User: The target is a DUF2283 domain-containing protein from Adhaeribacter, possibly a single domain of it: MWVKYNPGWLVALLQEQLPDKVDTIEAAKQCTRGVWEKKNYIYFVSIKNPDLPGSEWQFKENLILEDADRGMVVLDILKDGRIGGIQFVSSEE

The starting binder is a nanobody: QVQLQESGGGLVQAGGSLRLSCAVSGITEPIPRRYWYRQAPGKQRELVAIITLSMITHYADSAKGRFTISRDNTKNTVYLQMDNLKPEDTAVYYCNAKGGPQDYWGQGTQVTVSS

Modelled complex:
């Protein structure tokens, strides 16, 4: 279920396109274990009871990025600054 | 149970306009990402537009400059304003709402653009 993930591509993309998003770059470095939902979404923070009191998943905002190899990707940024998950929009599902 | 309901589709002449709506029922929290997709007969479903909870938008190349996505979080509703419609825009338009584990689809609304 939880598998190793290499966030290096995302860290590099953020440093290139959004260098001022220092907290987000740091959060990306921590995305080293995740769970795949089909081929198009990986989450790094428990998705149980999303946005309810006591849940780890407290959604704040999205960042939309364009990657040369992966196409459009969307980050789910949580209120505590972690990256909750990544959507790969070009992948079907 | 969460349900998405599209409305506003129909038949329109080329050059005309339509406004699609997608309301969500069965949940009170706003869903972070809202999408419009479309699928023409015999083609793969394609992305049209995305709007985030913070109102950041993204458009497919085919929609840029002609379509505008917007949302009203108090009504949990997303809109697609389609202007200068072309016969190539003929498709079933689907709304989709995603946020972490949430992934909900509407049934689709037909848009037909006659020449």
């Amino acid at each position: 279920m939880w598998v190793k993930y290499n966030p290096g591509w995302l860290v590099a993309l953020l440093q290139e396109q959004l260098p001022d998003k220092v907290d987000t770059i740091e959060a990306a470095k921590q995305c080293t274990r995740g769970v795949w939902e089909k081929k198009n979404y990986i989450y790094f923070v428990s998705i149980k009871n999303p946005d309810l009191p006591g849940s780890e998943w407290q959604f704040k905002e999205n960042l939309i990025l364009e990657d040369a190899d992966r196409g459009m990707v969307v980050l789910d940024i949580l209120k505590d600054g972690r990256i909750g998950g990544i959507q790969f929009v070009s992948s079907e599902e | 149970q969460v349900q998405l309901q599209e409305s506003g589709g129909g038949l329109v002449q080329a050059g005309g306009s339509l406004r699609l709506s997608c309301a969500v029922s069965g949940i009170t929290e706003p869903i972070p990402r809202r999408y419009w997709y479309r699928q023409a007969p015999g083609k793969q479903r394609e992305l049209v537009a995305i709007i985030t909870l913070s109102m950041i938008t993204h458009y497919a190349d085919s929609a840029k400059g002609r379509f505008t996505i917007s949302r009203d979080n108090t009504k949990n509703t997303v809109y697609l304003q389609m202007d200068n419609l072309k016969p190539e825009d003929t498709a079933v338009y689907y709304c989709n709402a995603k946020g972490g584990p949430q992934d909900y689809w509407g049934q689709g609304t037909q848009v037909t653009v006659s020449s």

How does it sit?

Advisor: Every structure and binding effect described here is a computed prediction, not a measurement. Numbering runs sequentially along each chain, without an antibody scheme.

In CDR1, R33 forms a salt bridge with target D76 and lies against target N62 and V74. R33 and Y35 both hydrogen-bond to target Q87. Binder P32 and L53 rest on target F59, and T52 on target N62 and I64. Framework L47 joins CDR2's I50 and H58 around target M72. In CDR3, K98 meets target Q87 and P101 meets target I47. This design is the first template, the best so far, against which mutations are judged.

User: The first round combines L53Y in CDR2 with G100L in CDR3. L53 rests on target F59, while G100 skims target Y41, W57 and D76. What happens?

Advisor: The variant is less likely to bind, by the model. It finds no reliable pose, and the two mutations cannot be separated here.

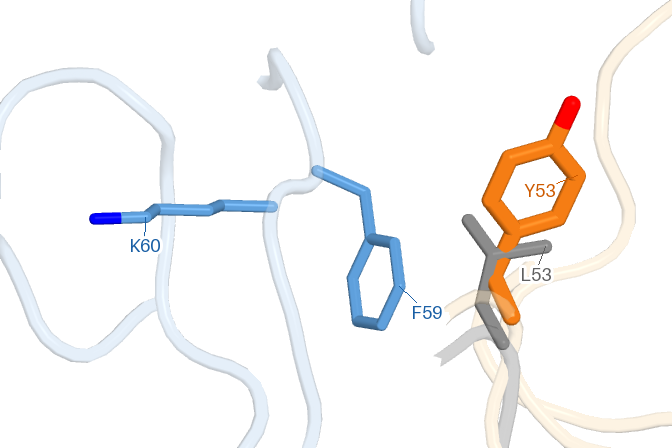
L53Y beside target F59 and K60, with the old side chain gray, the new one orange and target residues blue. Only one of the repeated predictions is pictured each time, with dashes for its possible hydrogen bonds; only those that persist from model to model count as bonds in the text.

User: And G100L alone, at that lightly touching glycine?

Advisor: Again the model makes binding less likely, with no dependable pose. Leucine alone is enough to hurt, perhaps because the loop, as it sits in this template, has little room there.

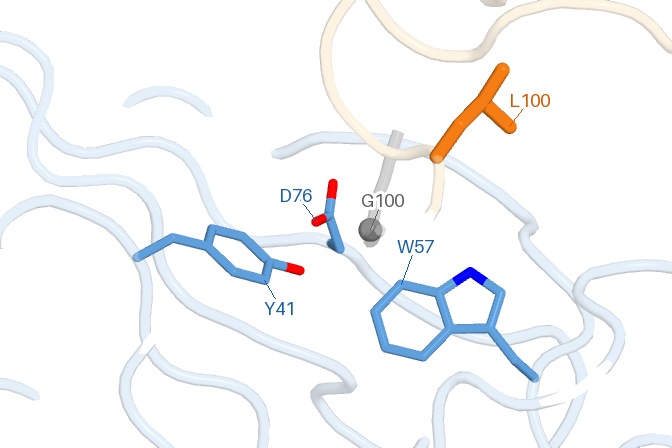
G100L laid onto the earlier design's pose, near target Y41, W57 and D76.

User: What about L53Q with I56S? In CDR2, L53 leans on target F59 and I56 brushes target N62 and I64.

Advisor: This pair is more likely to bind, by the model, and becomes the template. Q53 only grazes target F59 and N62, and S56 grazes target I64. The contacts don't explain the gain, though polar side chains may suit these lightly engaged positions.

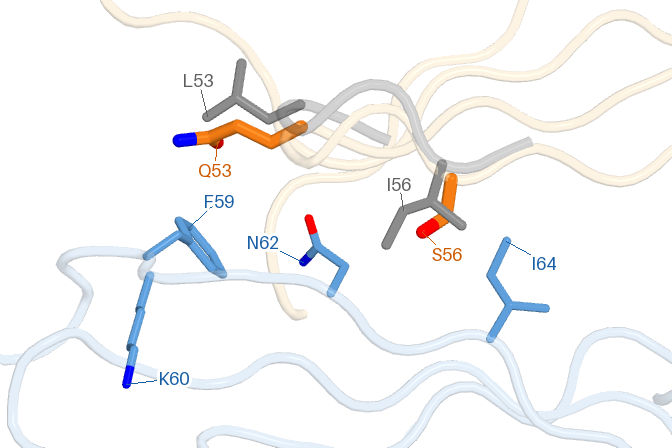
L53Q and I56S with target F59, K60, N62 and I64.

User: Next is G100T. The glycine now lies just within reach of target Y41, W57, F59 and D76.

Advisor: Binding is much less likely, by the model, and no clear pose emerges. Branched threonine may crowd the site or restrict a bend that this version of CDR3 needs.

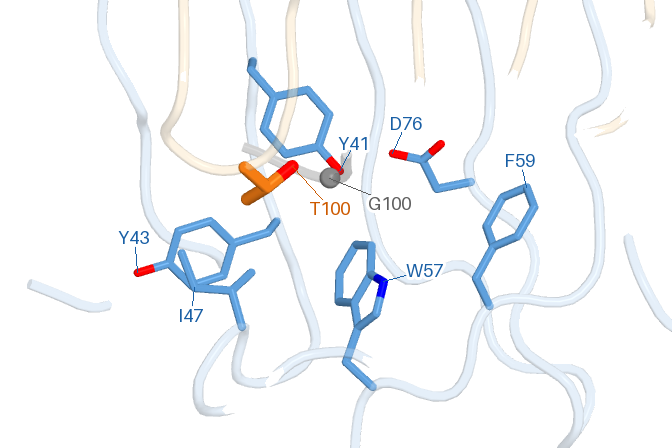
G100T among target Y41, Y43, I47, W57, F59 and D76.

User: How do I50T, T52I, S56R and G99D fare together? I50 contacts target M72, and T52 target N62 and I64. S56 skims target I64, and G99 target F59.

Advisor: The model rates them far less likely to bind and cannot place the nanobody reliably. They alter two packing residues and add two charges, so no single cause stands out.

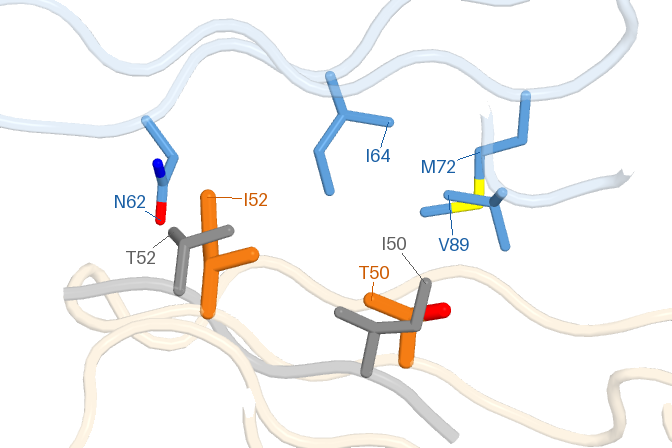
T52I and I50T with target N62, I64, M72 and V89.

User: In this template, CDR3's P101 nestles against target E37, Y41, Y43, I47 and W57. What does P101G do?

Advisor: It leaves the design much less likely to bind, by the model, without a settled pose. Glycine probably gives up the nonpolar surface that fills this largely aromatic patch, and it may loosen the loop.

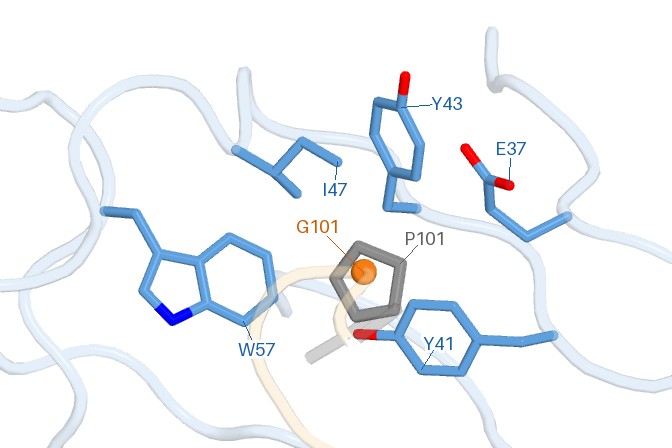
P101G facing target E37, Y41, Y43, I47 and W57.

User: What if that proline changes through P101Y, along with H58F? H58, in CDR2, lies on target I64 and M72.

Advisor: By the model, binding becomes far less likely, and the pose is uncertain. Either larger ring could be too bulky for its site.

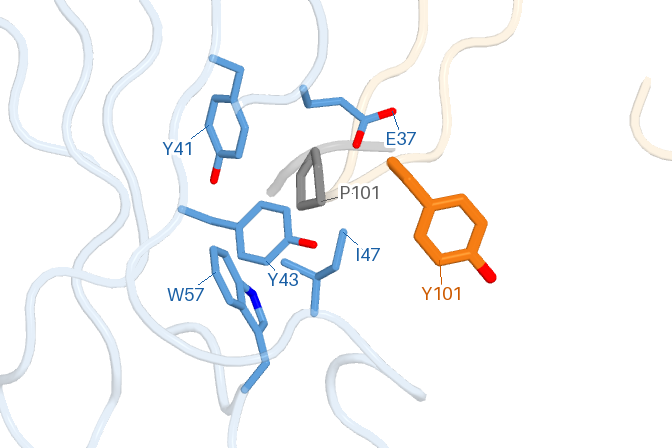
P101Y with target E37, Y41, Y43, I47 and W57.

User: Now R33H with P101N. R33 bridges to target D76, hydrogen-bonds to target Q87 and touches target N62 and V74. P101 sits in its aromatic patch.

Advisor: This variant is also much less likely to bind, by the model, and has no trustworthy pose. Histidine is shorter and mostly uncharged, so it probably cannot keep the salt bridge, while asparagine is polar for that patch. Either could be responsible.

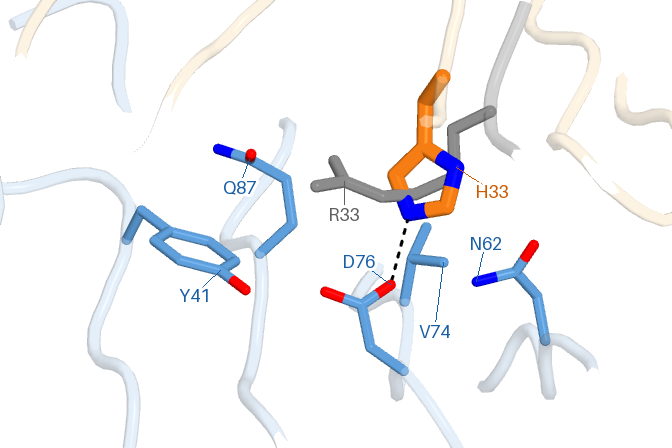
R33H near target Y41, N62, V74, D76 and Q87.

User: What about P32R and R33Y in CDR1? P32 rests on target F59, and R33 pairs with target D76.

Advisor: The model finds binding far less likely and offers no firm pose. Both rounds that replace R33 go badly, which suggests it matters, but neither changes it alone.

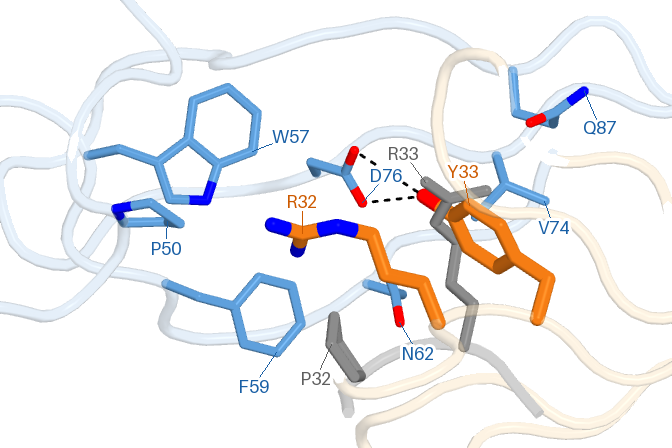
R33Y and P32R with target P50, W57, F59, N62, V74, D76 and Q87.

User: The next round pairs Y35R with G99D. Y35 lies against target Q87 and hydrogen-bonds to it, while G99 brushes target F59.

Advisor: The pair is less likely to bind, by the model. R35 trades its Q87 contacts for a salt bridge with target E92, D99 comes close to the likewise negative target D51, and R33 loses its packing on target N62. Repulsion and lost contacts may outweigh the new bridge.

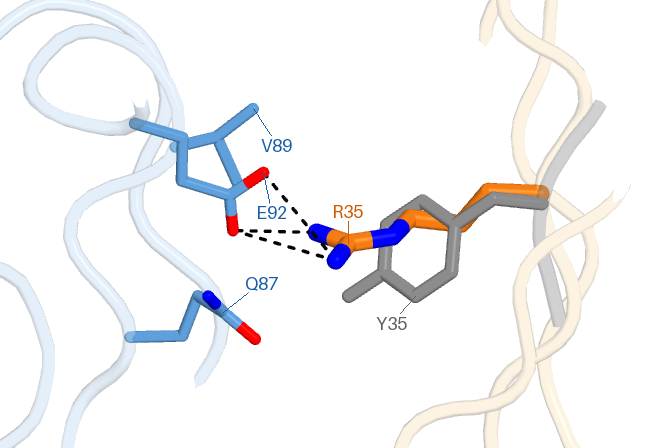
Y35R with target Q87, V89 and E92.

User: And K98D with G100K? K98 lies along target Q87, and G100 skims target Y41, W57, F59 and D76.

Advisor: They make binding much less likely, by the model, with no convincing pose. Aspartate brings negative charge toward an acid-rich surface, and lysine adds bulk where this template seems short of space. Their effects are not separated.

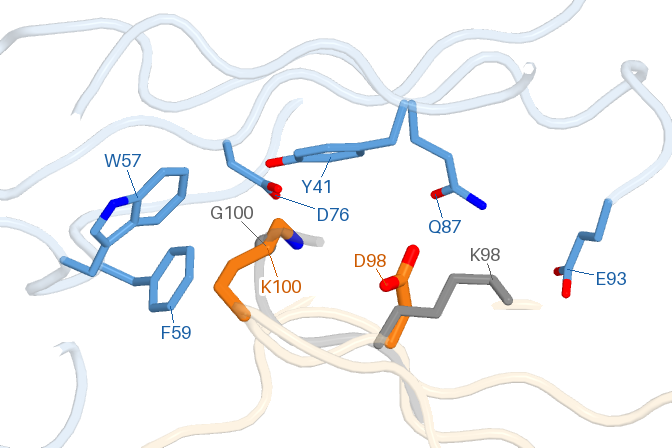
G100K and K98D laid onto the earlier design's pose, with target Y41, W57, F59, D76, Q87 and E93.

User: What does H58G do, at the histidine resting on target I64 and M72?

Advisor: The design is more likely to bind, by the model, so G58 joins the template. It makes only faint contact with those two residues, and binder I50 also loses its packing on target M72. Lost contacts don't account for a gain, but removing the ring may let CDR2 settle more comfortably.

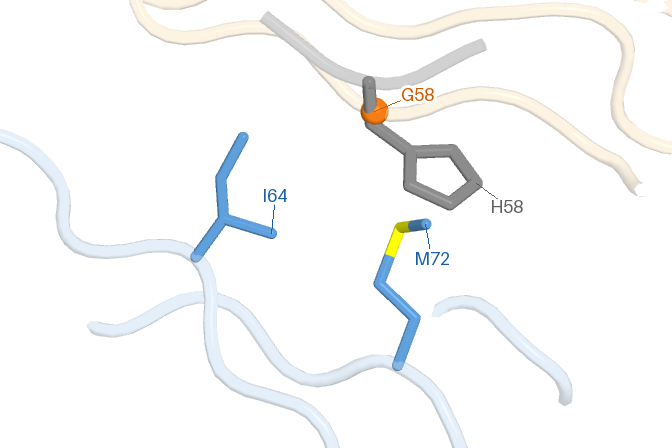
H58G beside target I64 and M72.

User: Now P32R with P101L. The prolines touch target F59 and the aromatic patch, respectively.

Advisor: By the model this design is more likely to bind, and both mutations carry forward. R32 forms a salt bridge with target D76, hydrogen-bonds to target Y41 and meets target I47. L101 keeps target E37, Y41, Y43 and I47, though not W57.

Elsewhere, binder P30 reaches target P50, T52 hydrogen-bonds to target N62, and Q53 settles on target F59. Some packing is lost, by R33 on target D76 and by Y35 and K98 on target Q87. A second arginine plausibly suits the acidic surface, and leucine, like proline, is nonpolar and moderate in size. Neither earns the credit alone.

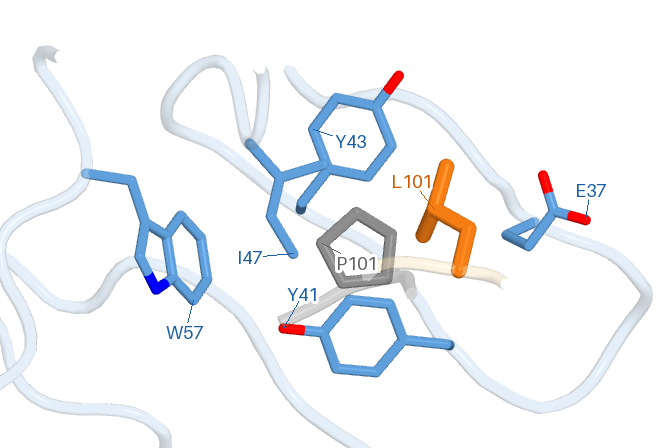
P101L against target E37, Y41, Y43, I47 and W57.

User: How about I50D with Y59F in CDR2? I50 now grazes target M72, V74, Q87 and V89, and binder Y59 grazes target M72.

Advisor: The model judges this far less likely to bind, and gives no dependable pose. A charge among mostly nonpolar neighbours is the likelier problem, although the lost tyrosine hydroxyl cannot be excluded.

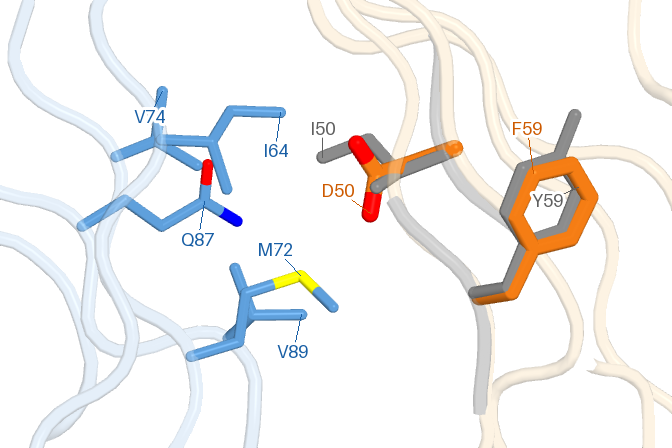
I50D and Y59F laid onto the earlier design's pose, with target I64, M72, V74, Q87 and V89.

User: This round has S54D, M55G, G100L and D103S. S54 touches target F59 and E61 and has backbone hydrogen bonds with target N62. M55 has no lasting contact, G100 brushes target I47, and D103 bridges to target K38.

Advisor: The combination is more likely to bind, by the model, and becomes the template. D54 keeps serine's contacts and adds packing on target N62. L100 lies against target I47, P50 and W57, while G55 and S103 make no lasting contact.

Binder R32 gains a salt bridge with target D51 but leaves target Y41 and I47, and P30 leaves target P50. T52 gains target V74, and K98 regains target Q87. G100L hurt earlier, so its surroundings seem to matter: with L101 replacing proline, the loop may now have room for it. The credit cannot be divided among these mutations.

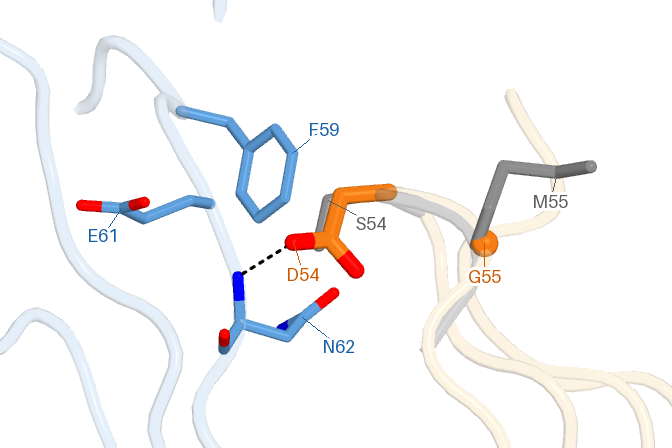
S54D and M55G with target F59, E61 and N62.

User: What about D54R with G58L? D54 touches target F59, E61 and N62, hydrogen-bonding with the last, and G58 skims target I64 and M72.

Advisor: Binding is much less likely, by the model. R54 makes a salt bridge with target E61 but loses target F59 and the N62 hydrogen bonds. L58 presses on target I64 and M72. Binder R32 gains target F59 and R33 gains target N62, but T52 loses its N62 hydrogen bond and target V74, and Q53 leaves target F59. Either mutation may push CDR2 off the target's strand.

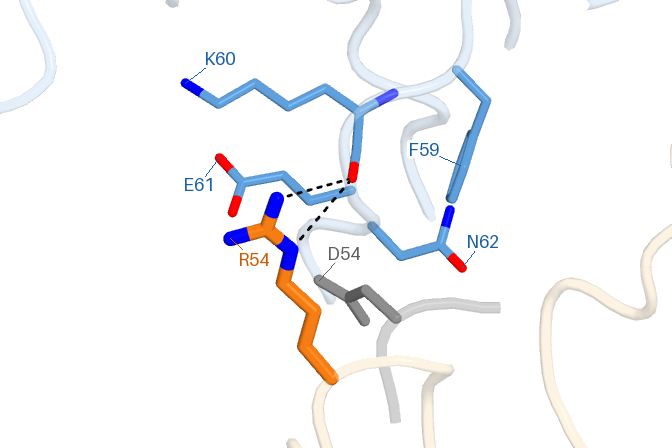
D54R with target F59, K60, E61 and N62.

User: Which design is best overall?

Advisor: The one carrying P32R, L53Q, S54D, M55G, I56S, H58G, G100L, P101L and D103S. By the model it is far more likely to bind than the start, and its predicted interface is confident.

Its sequence is: QVQLQESGGGLVQAGGSLRLSCAVSGITEPIRRRYWYRQAPGKQRELVAIITQDGSTGYADSAKGRFTISRDNTKNTVYLQMDNLKPEDTAVYYCNAKGLLQSYWGQGTQVTVSS

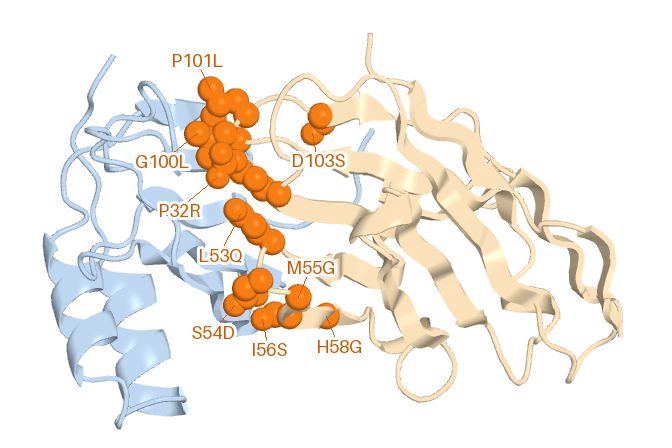
The whole final complex, with the target pale blue, the binder pale orange and side chains that differ from the start as orange spheres.

User: So what does this target want from a binder?

Advisor: The predictions favor arginines at binder positions 32 and 33, pairing with target D51 and D76, and K98 against target Q87. In CDR2 they favor T52, Q53 and a short polar residue at 54, all hydrogen-bonding with target N62, plus serine at 56 and glycine at 58. Binder Y35, L47 and I50 cover the nonpolar target M72 and V89. In CDR3, leucine at 101 fills the patch around target Y41, Y43 and I47, and leucine at 100 reaches target P50 and W57, though it is favored only in the later context.

The predictions disfavor glycine at 101 and enlarging 100 while P101 remains. Less certainly, because these come from combined mutations, they argue against replacing R33, acids at 50, 98 or 99, bulk at 58, tyrosine or asparagine at 101, and trading existing hydrogen bonds for a new salt bridge.